The starting design is an 85-residue helical minibinder directed at a bacteriophage protein from Pseudomonadota. It lays its first helix across a largely helical face of the target, with its fourth helix alongside and a small contribution from the second. All structures and outcomes described here are computed, with no measurement of affinity behind them.

The target sequence is: MANPVTVMMNDGRRVEFSDAAALGRFAASRAFHLESLLHACSDDGFAAFQEMQTDARTNLLWLMQDLASEVRELTCAVSTEHAAAVAGEQREEANHG

The starting binder sequence is: MLSDRTRYAYAMAVVLYAERYLRKLDDPEEKKEIEEGIEKVYEKAKNGDPDVIDEALRLLEILGPEAFLSPESYEFLKSFLEEIR

At the centre of the interface, binder L16 rests among the target's nonpolar A40, F49, M52 and L60. On one side, the early turns of helix 1 meet target N59, W62 and L63; on the other, binder R20 and R23 reach the target's A40 backbone and E51. Helix 4 covers target F32 and its neighbours. Each variant is compared with the reference, the best design up to that point, and mutations always refer to the binder.

The first variant combines L16→M, at the central nonpolar contact, with Y17→T, where the tyrosine lies against target S36 and A40. The complex is predicted to form far less readily. No reliable placement of the binder emerges, so new contacts cannot be assigned. Losing the tyrosine's broad surface while making its neighbour more flexible may undermine the middle of the interface.

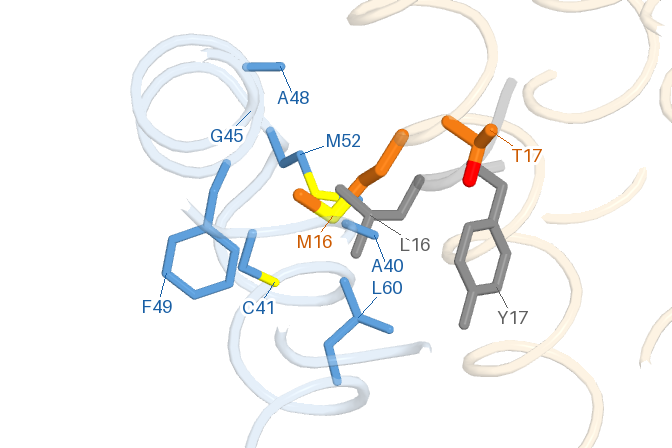
L16→M and Y17→T near target A40, F49, M52 and L60, with old side chains in gray, new ones in orange and target residues in blue. Dashes in these pictures mark polar contacts in a single prediction; the text goes by what most predictions agree on, which may be fewer bonds.

L16→I changes the same central residue, while R20→V removes an arginine that touches target A40 and G45 and hydrogen-bonds to the A40 backbone. Predicted affinity is about level, and the reference stays. I16 keeps the leucine's partners and adds target A48, whereas V20 retains only its contact with A40. Isoleucine plausibly suits the patch because it matches leucine in size and nonpolar character.

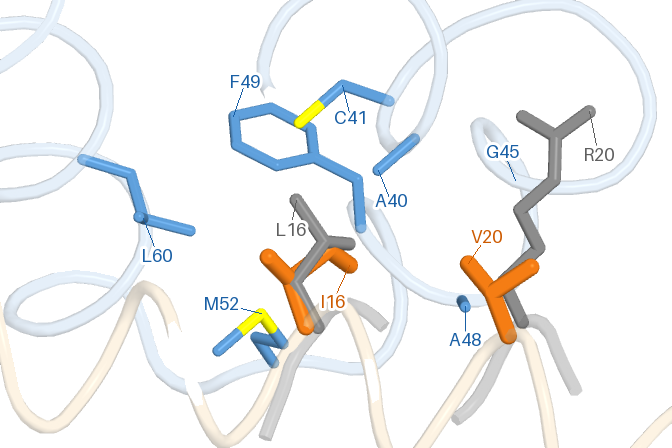
L16→I and R20→V beside target A40, G45, A48, F49 and M52.

A9→I enlarges a residue facing target N59 and L63, and L69→R replaces a loop leucine lying against target E35, S36 and H39. Judged against the reference, the modelled hold is far looser. I9 gains no partners, R69 keeps only H39, and binder R5, T6 and Y8 lose contacts with target N59, W62 and A56, respectively. A branched side chain at position 9 may push this end of the helix away, although the arginine could also contribute.

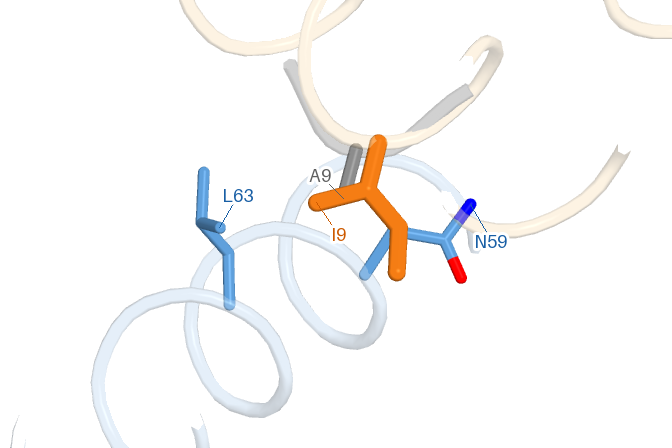
A9→I facing target N59 and L63.

A9→L alters the same alanine, together with R23→M, where the arginine touches target A48 and forms a salt bridge with E51. Binding is expected to be greatly diminished, and the binder finds no dependable position. Crowding at position 9 is again a reasonable inference, but methionine also cannot form the salt bridge, and the two effects are inseparable.

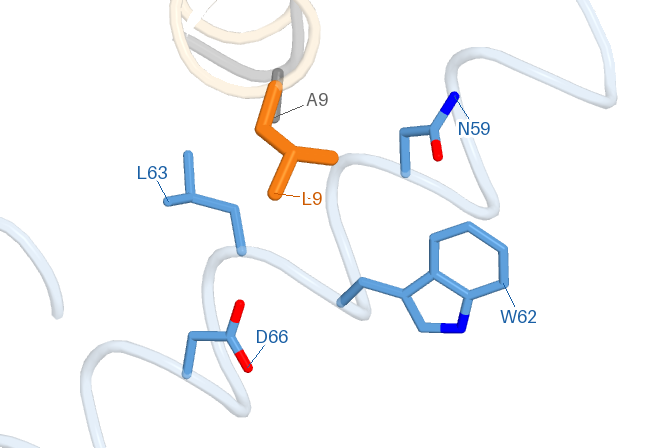
A9→L among target N59, W62, L63 and D66.

A13→M and E19→R change residues at the limit of contact, the alanine grazing target L37 and L60 and the glutamate grazing A48. The complex is predicted to form more readily, and this variant becomes the reference. M13 settles against target S36 and L37, while R19 only brushes A48, E51 and M52. Methionine may fill vacant space, and reversing the charge near target E51 may help as well.

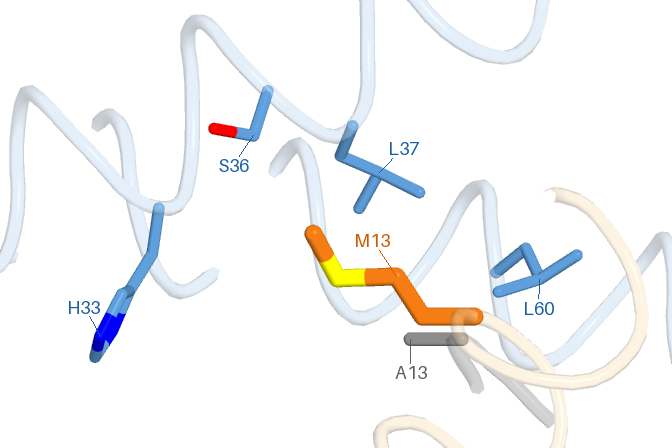
A13→M near target H33, S36, L37 and L60.

R5→W replaces an arginine that hydrogen-bonds to target N59 and lies against W62. It comes with L69→N, where the leucine now touches target E35 and H39. Computed affinity falls. Both new side chains make only glancing contact, binder Y8 loses target A56 and N59, and the hydrogen bond from binder S73 to target S36 disappears. Tryptophan apparently cannot reproduce the arginine's combination of flexible reach and polar tip, though its share of the loss is unknown.

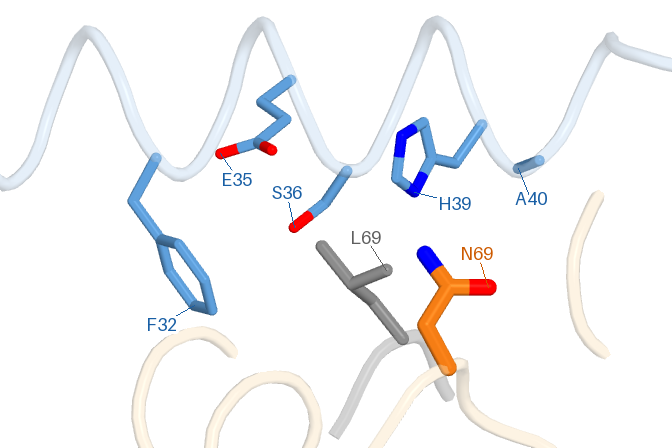
L69→N near target E35, S36, H39 and A40.

R5→L removes the same contacts with target N59 and W62, while F80→H replaces a ring resting on target R30 and H33. The predicted hold is much looser than that of the reference. L5 scarcely reaches the target, H80 hydrogen-bonds to R30 but gives up the phenylalanine's packing, and binder Y10 loses its bond to H33. The new polar contact seems insufficient to offset these losses.

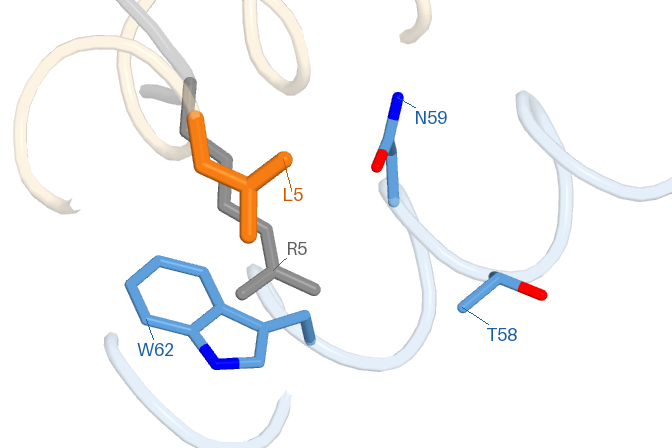
R5→L beside target T58, N59 and W62.

M12→Y changes a residue in contact with target M52, A56 and L60, and F76→Q one in contact with target S29 and F32. Binding is expected to improve, and both mutations are carried forward. Y12 trades M52 for N59, while Q76 keeps F32. Elsewhere, binder R19 and R23 close on target A48, and Y8 loses A56 and N59. A modest reseating of helix 1 could underlie the gain, but neither mutation is tested alone.

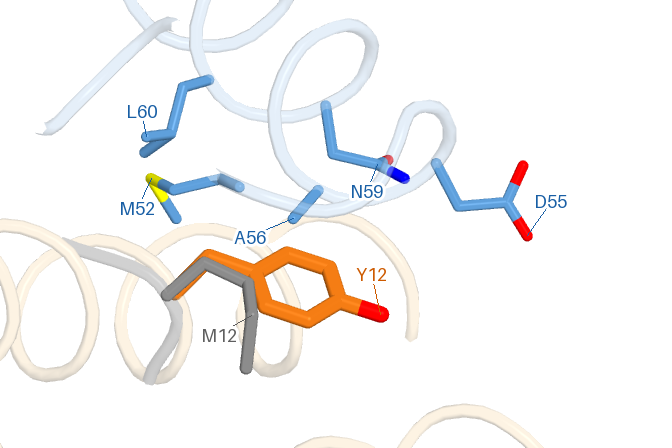
M12→Y among target M52, A56, N59 and L60.

Y12→N shortens the tyrosine that now meets target A56, N59 and L60, and L69→S shortens the leucine now against target S36 and H39. The modelled complex forms more readily, making this variant the reference. N12 keeps A56 and L60 and hydrogen-bonds to N59, while S69 has no persistent contact. Binder R5 exchanges its earlier bond to N59 for one involving the backbone, and A9 gains a similar bond. A compact amide may allow this polar network to form. The leucine at position 69 appears dispensable, at least in this pairing.

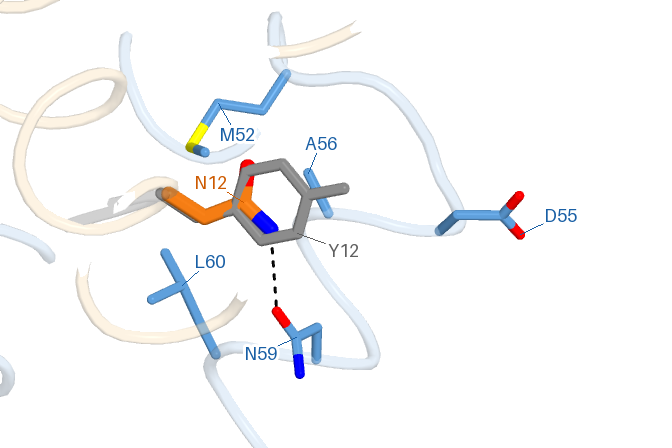
Y12→N among target M52, A56, N59 and L60.

S73→L enlarges a serine that by now only grazes target F32, and F80→R replaces the ring on target R30 and H33. Predicted affinity is essentially flat, so neither is kept. L73 contacts F32 and S36, while R80 retains both partners but brings positive charge close to R30. Added packing may be offset by repulsion, or both changes may matter little.

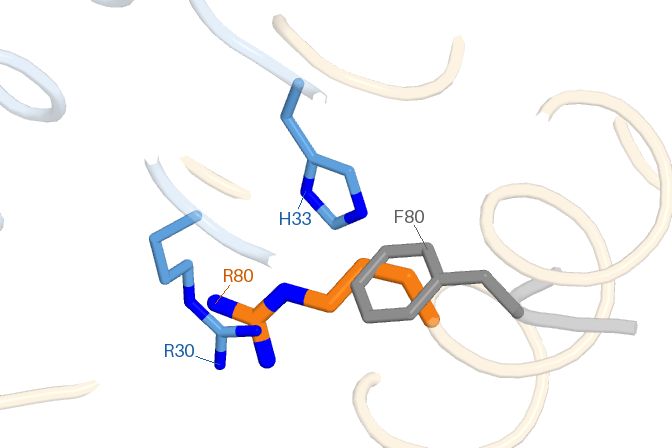
F80→R beside target R30 and H33.

Y10→Q replaces a tyrosine that hydrogen-bonds to target H33 and lies against H33 and L63. Y42→L replaces another that touches target Q53 and A56 and bonds to the Q53 backbone. Relative to the reference, the computed hold is looser. Q10 preserves the hydrogen bond without the packing, and L42 makes no lasting contact. The result suggests that at least one of these tyrosines supplies something that a smaller side chain cannot.

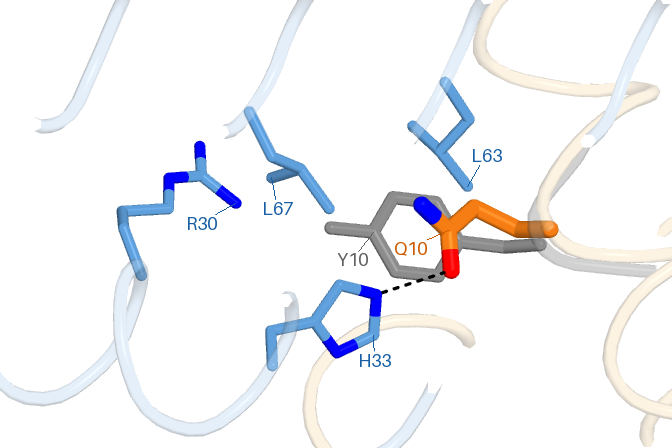
Y10→Q near target R30, H33, L63 and L67.

L2→V alters a residue with no regular target contact, and F80→R again replaces the ring on target R30 and H33. Expected binding is about the same. V2 stays clear of the target, and R80 rests on H33 with its charge near R30. With no apparent compensation from position 2, the arginine itself seems to cost little.

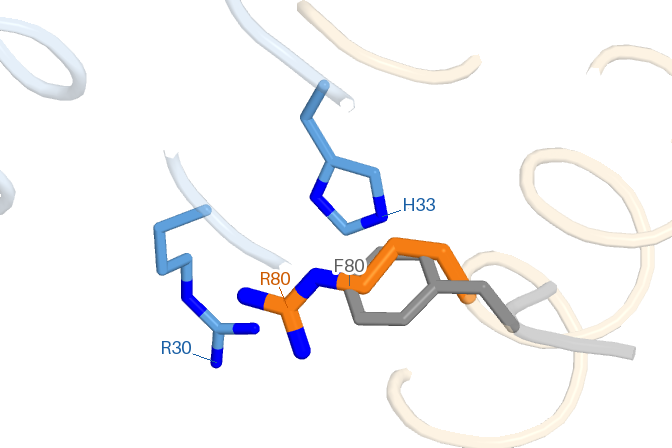
F80→R next to target R30 and H33.

F80→R, at the same R30 and H33 site, is next paired with I84→L, a position without sustained target contact. The complex is predicted to form about as readily. L84 remains uninvolved, R80 again lies on H33, and small gains and losses appear elsewhere. The tolerance may reflect arginine's long, partly nonpolar side chain standing in for the ring.

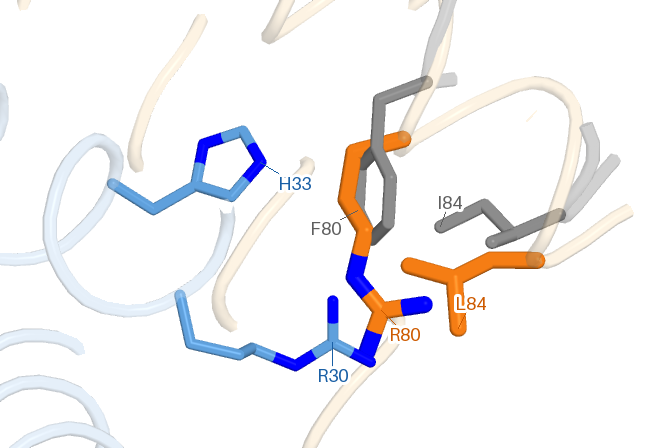
F80→R and I84→L with target R30 and H33.

E39→R reverses a charge that has no steady target partner, while S73→L again replaces the serine skimming target F32. Computed affinity is roughly unchanged, and the reference stands. Binder R39 makes no stable contact, L73 covers F32 and S36, and binder F80 loses target R30. Extra nonpolar contact along this edge appears to bring little net benefit.

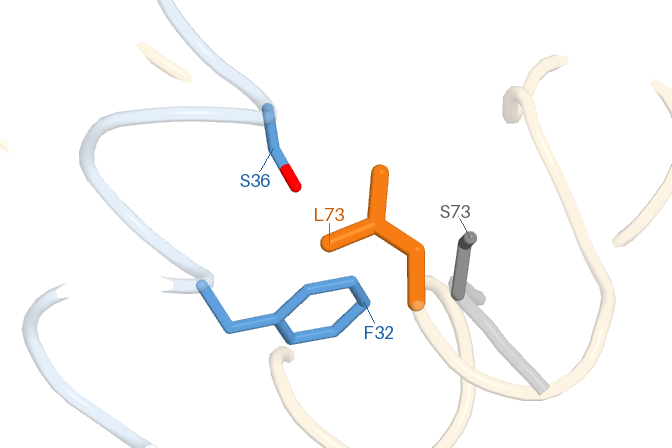
S73→L against target F32 and S36.

L16→F enlarges the leucine seated among target A40, A48, F49, M52 and L60, and R19→H replaces an arginine touching A48. The modelled hold is far looser than the reference's. Yet F16 adds target L37 and C41 to its partners, and H19 adds E51 and M52, so the contacts alone do not explain the result. The ring may crowd the patch, or the loss of positive charge near E51 may be costly.

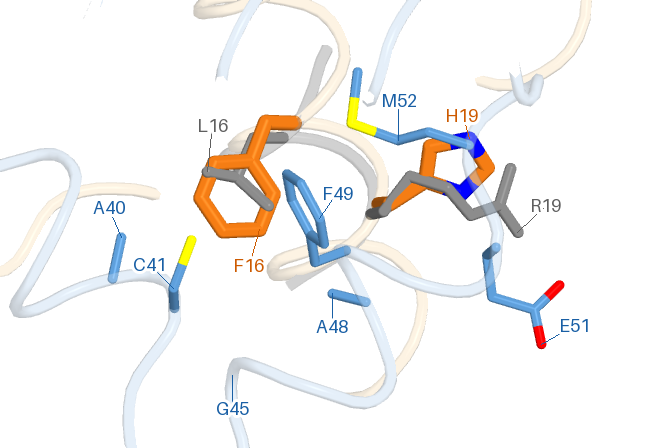
L16→F and R19→H near target A40, C41, A48, F49, E51 and M52.

L16→Y places another ring at the central leucine's site, accompanied by S73→N at the serine bordering target F32. Binding is expected to be diminished. Y16 hydrogen-bonds to the backbone of target H39 and A40 but loses L60, while N73 touches F32. Binder Y17 loses its contact with A40, and R20 its bond there. The tyrosine seems to turn away from L60 and displace its neighbours' interactions.

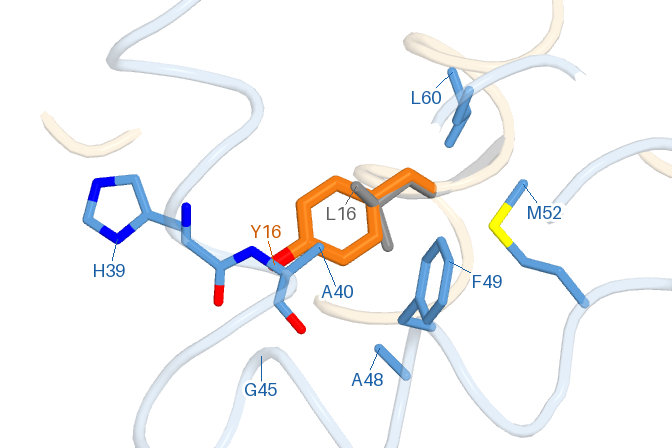
L16→Y among target H39, A40, F49, M52 and L60.

Y10→I removes the tyrosine that engages target H33 and L63, and R20→H the arginine that touches target A40 and A48 and bonds to the A40 backbone. The complex is predicted to form far less readily, with no trustworthy arrangement to inspect. Since valine was tolerated at position 20 in an earlier pairing, suspicion falls on the lost tyrosine, although histidine may fit poorly for reasons of its own.

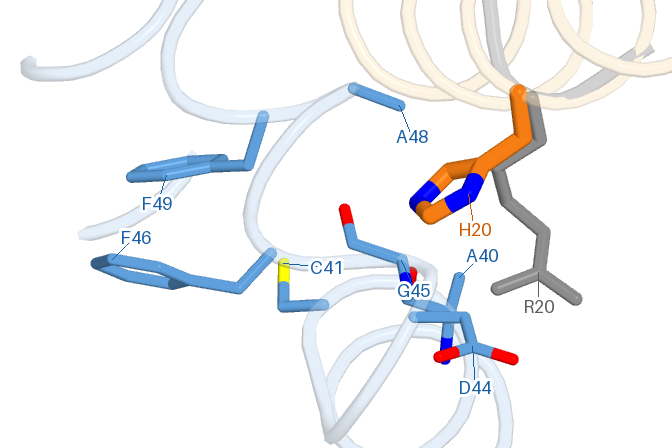
R20→H, with the variant overlaid on the earlier design's pose, near target A40, C41, D44, G45 and A48.

The best design overall is the variant that introduced Y12→N and L69→S. It differs from the start by M12→N, A13→M, E19→R, L69→S and F76→Q, has a confidently modelled interface, and is predicted to bind far better.

Its sequence is: MLSDRTRYAYANMVVLYARRYLRKLDDPEEKKEIEEGIEKVYEKAKNGDPDVIDEALRLLEILGPEAFSSPESYEQLKSFLEEIR

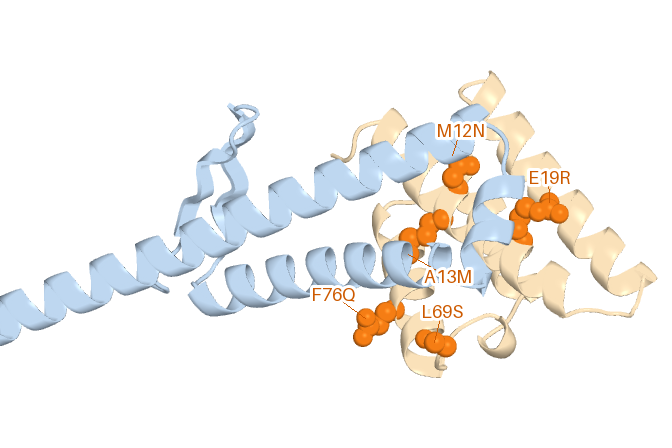
The whole final complex, with the target in pale blue, the binder in pale orange and side chains that differ from the start as orange spheres.

Because the mutations came in pairs, individual preferences remain inferences. The predictions favor an interface carried by helix 1, with leucine or isoleucine at position 16 against target A40, F49, M52 and L60, and methionine at 13 against S36 and L37. Around target N59, they favor a small alanine at 9, a hydrogen-bonding asparagine at 12 and arginine at 5. The best design also keeps tyrosines at 10, 17 and 42 and arginines at 19, 20 and 23, the last paired with target E51, although the hydrogen bond from position 20 appears negotiable.

The periphery is more permissive, accepting serine at 69, glutamine at 76, leucine at 73 and arginine at 80. The predictions argue against bulk at position 9, aromatic rings at 16, nonpolar replacements at 5 and loss of the ring at 10. On this target, they favor side chains that fit the available space and preserve neighbouring interactions over those that simply touch more residues.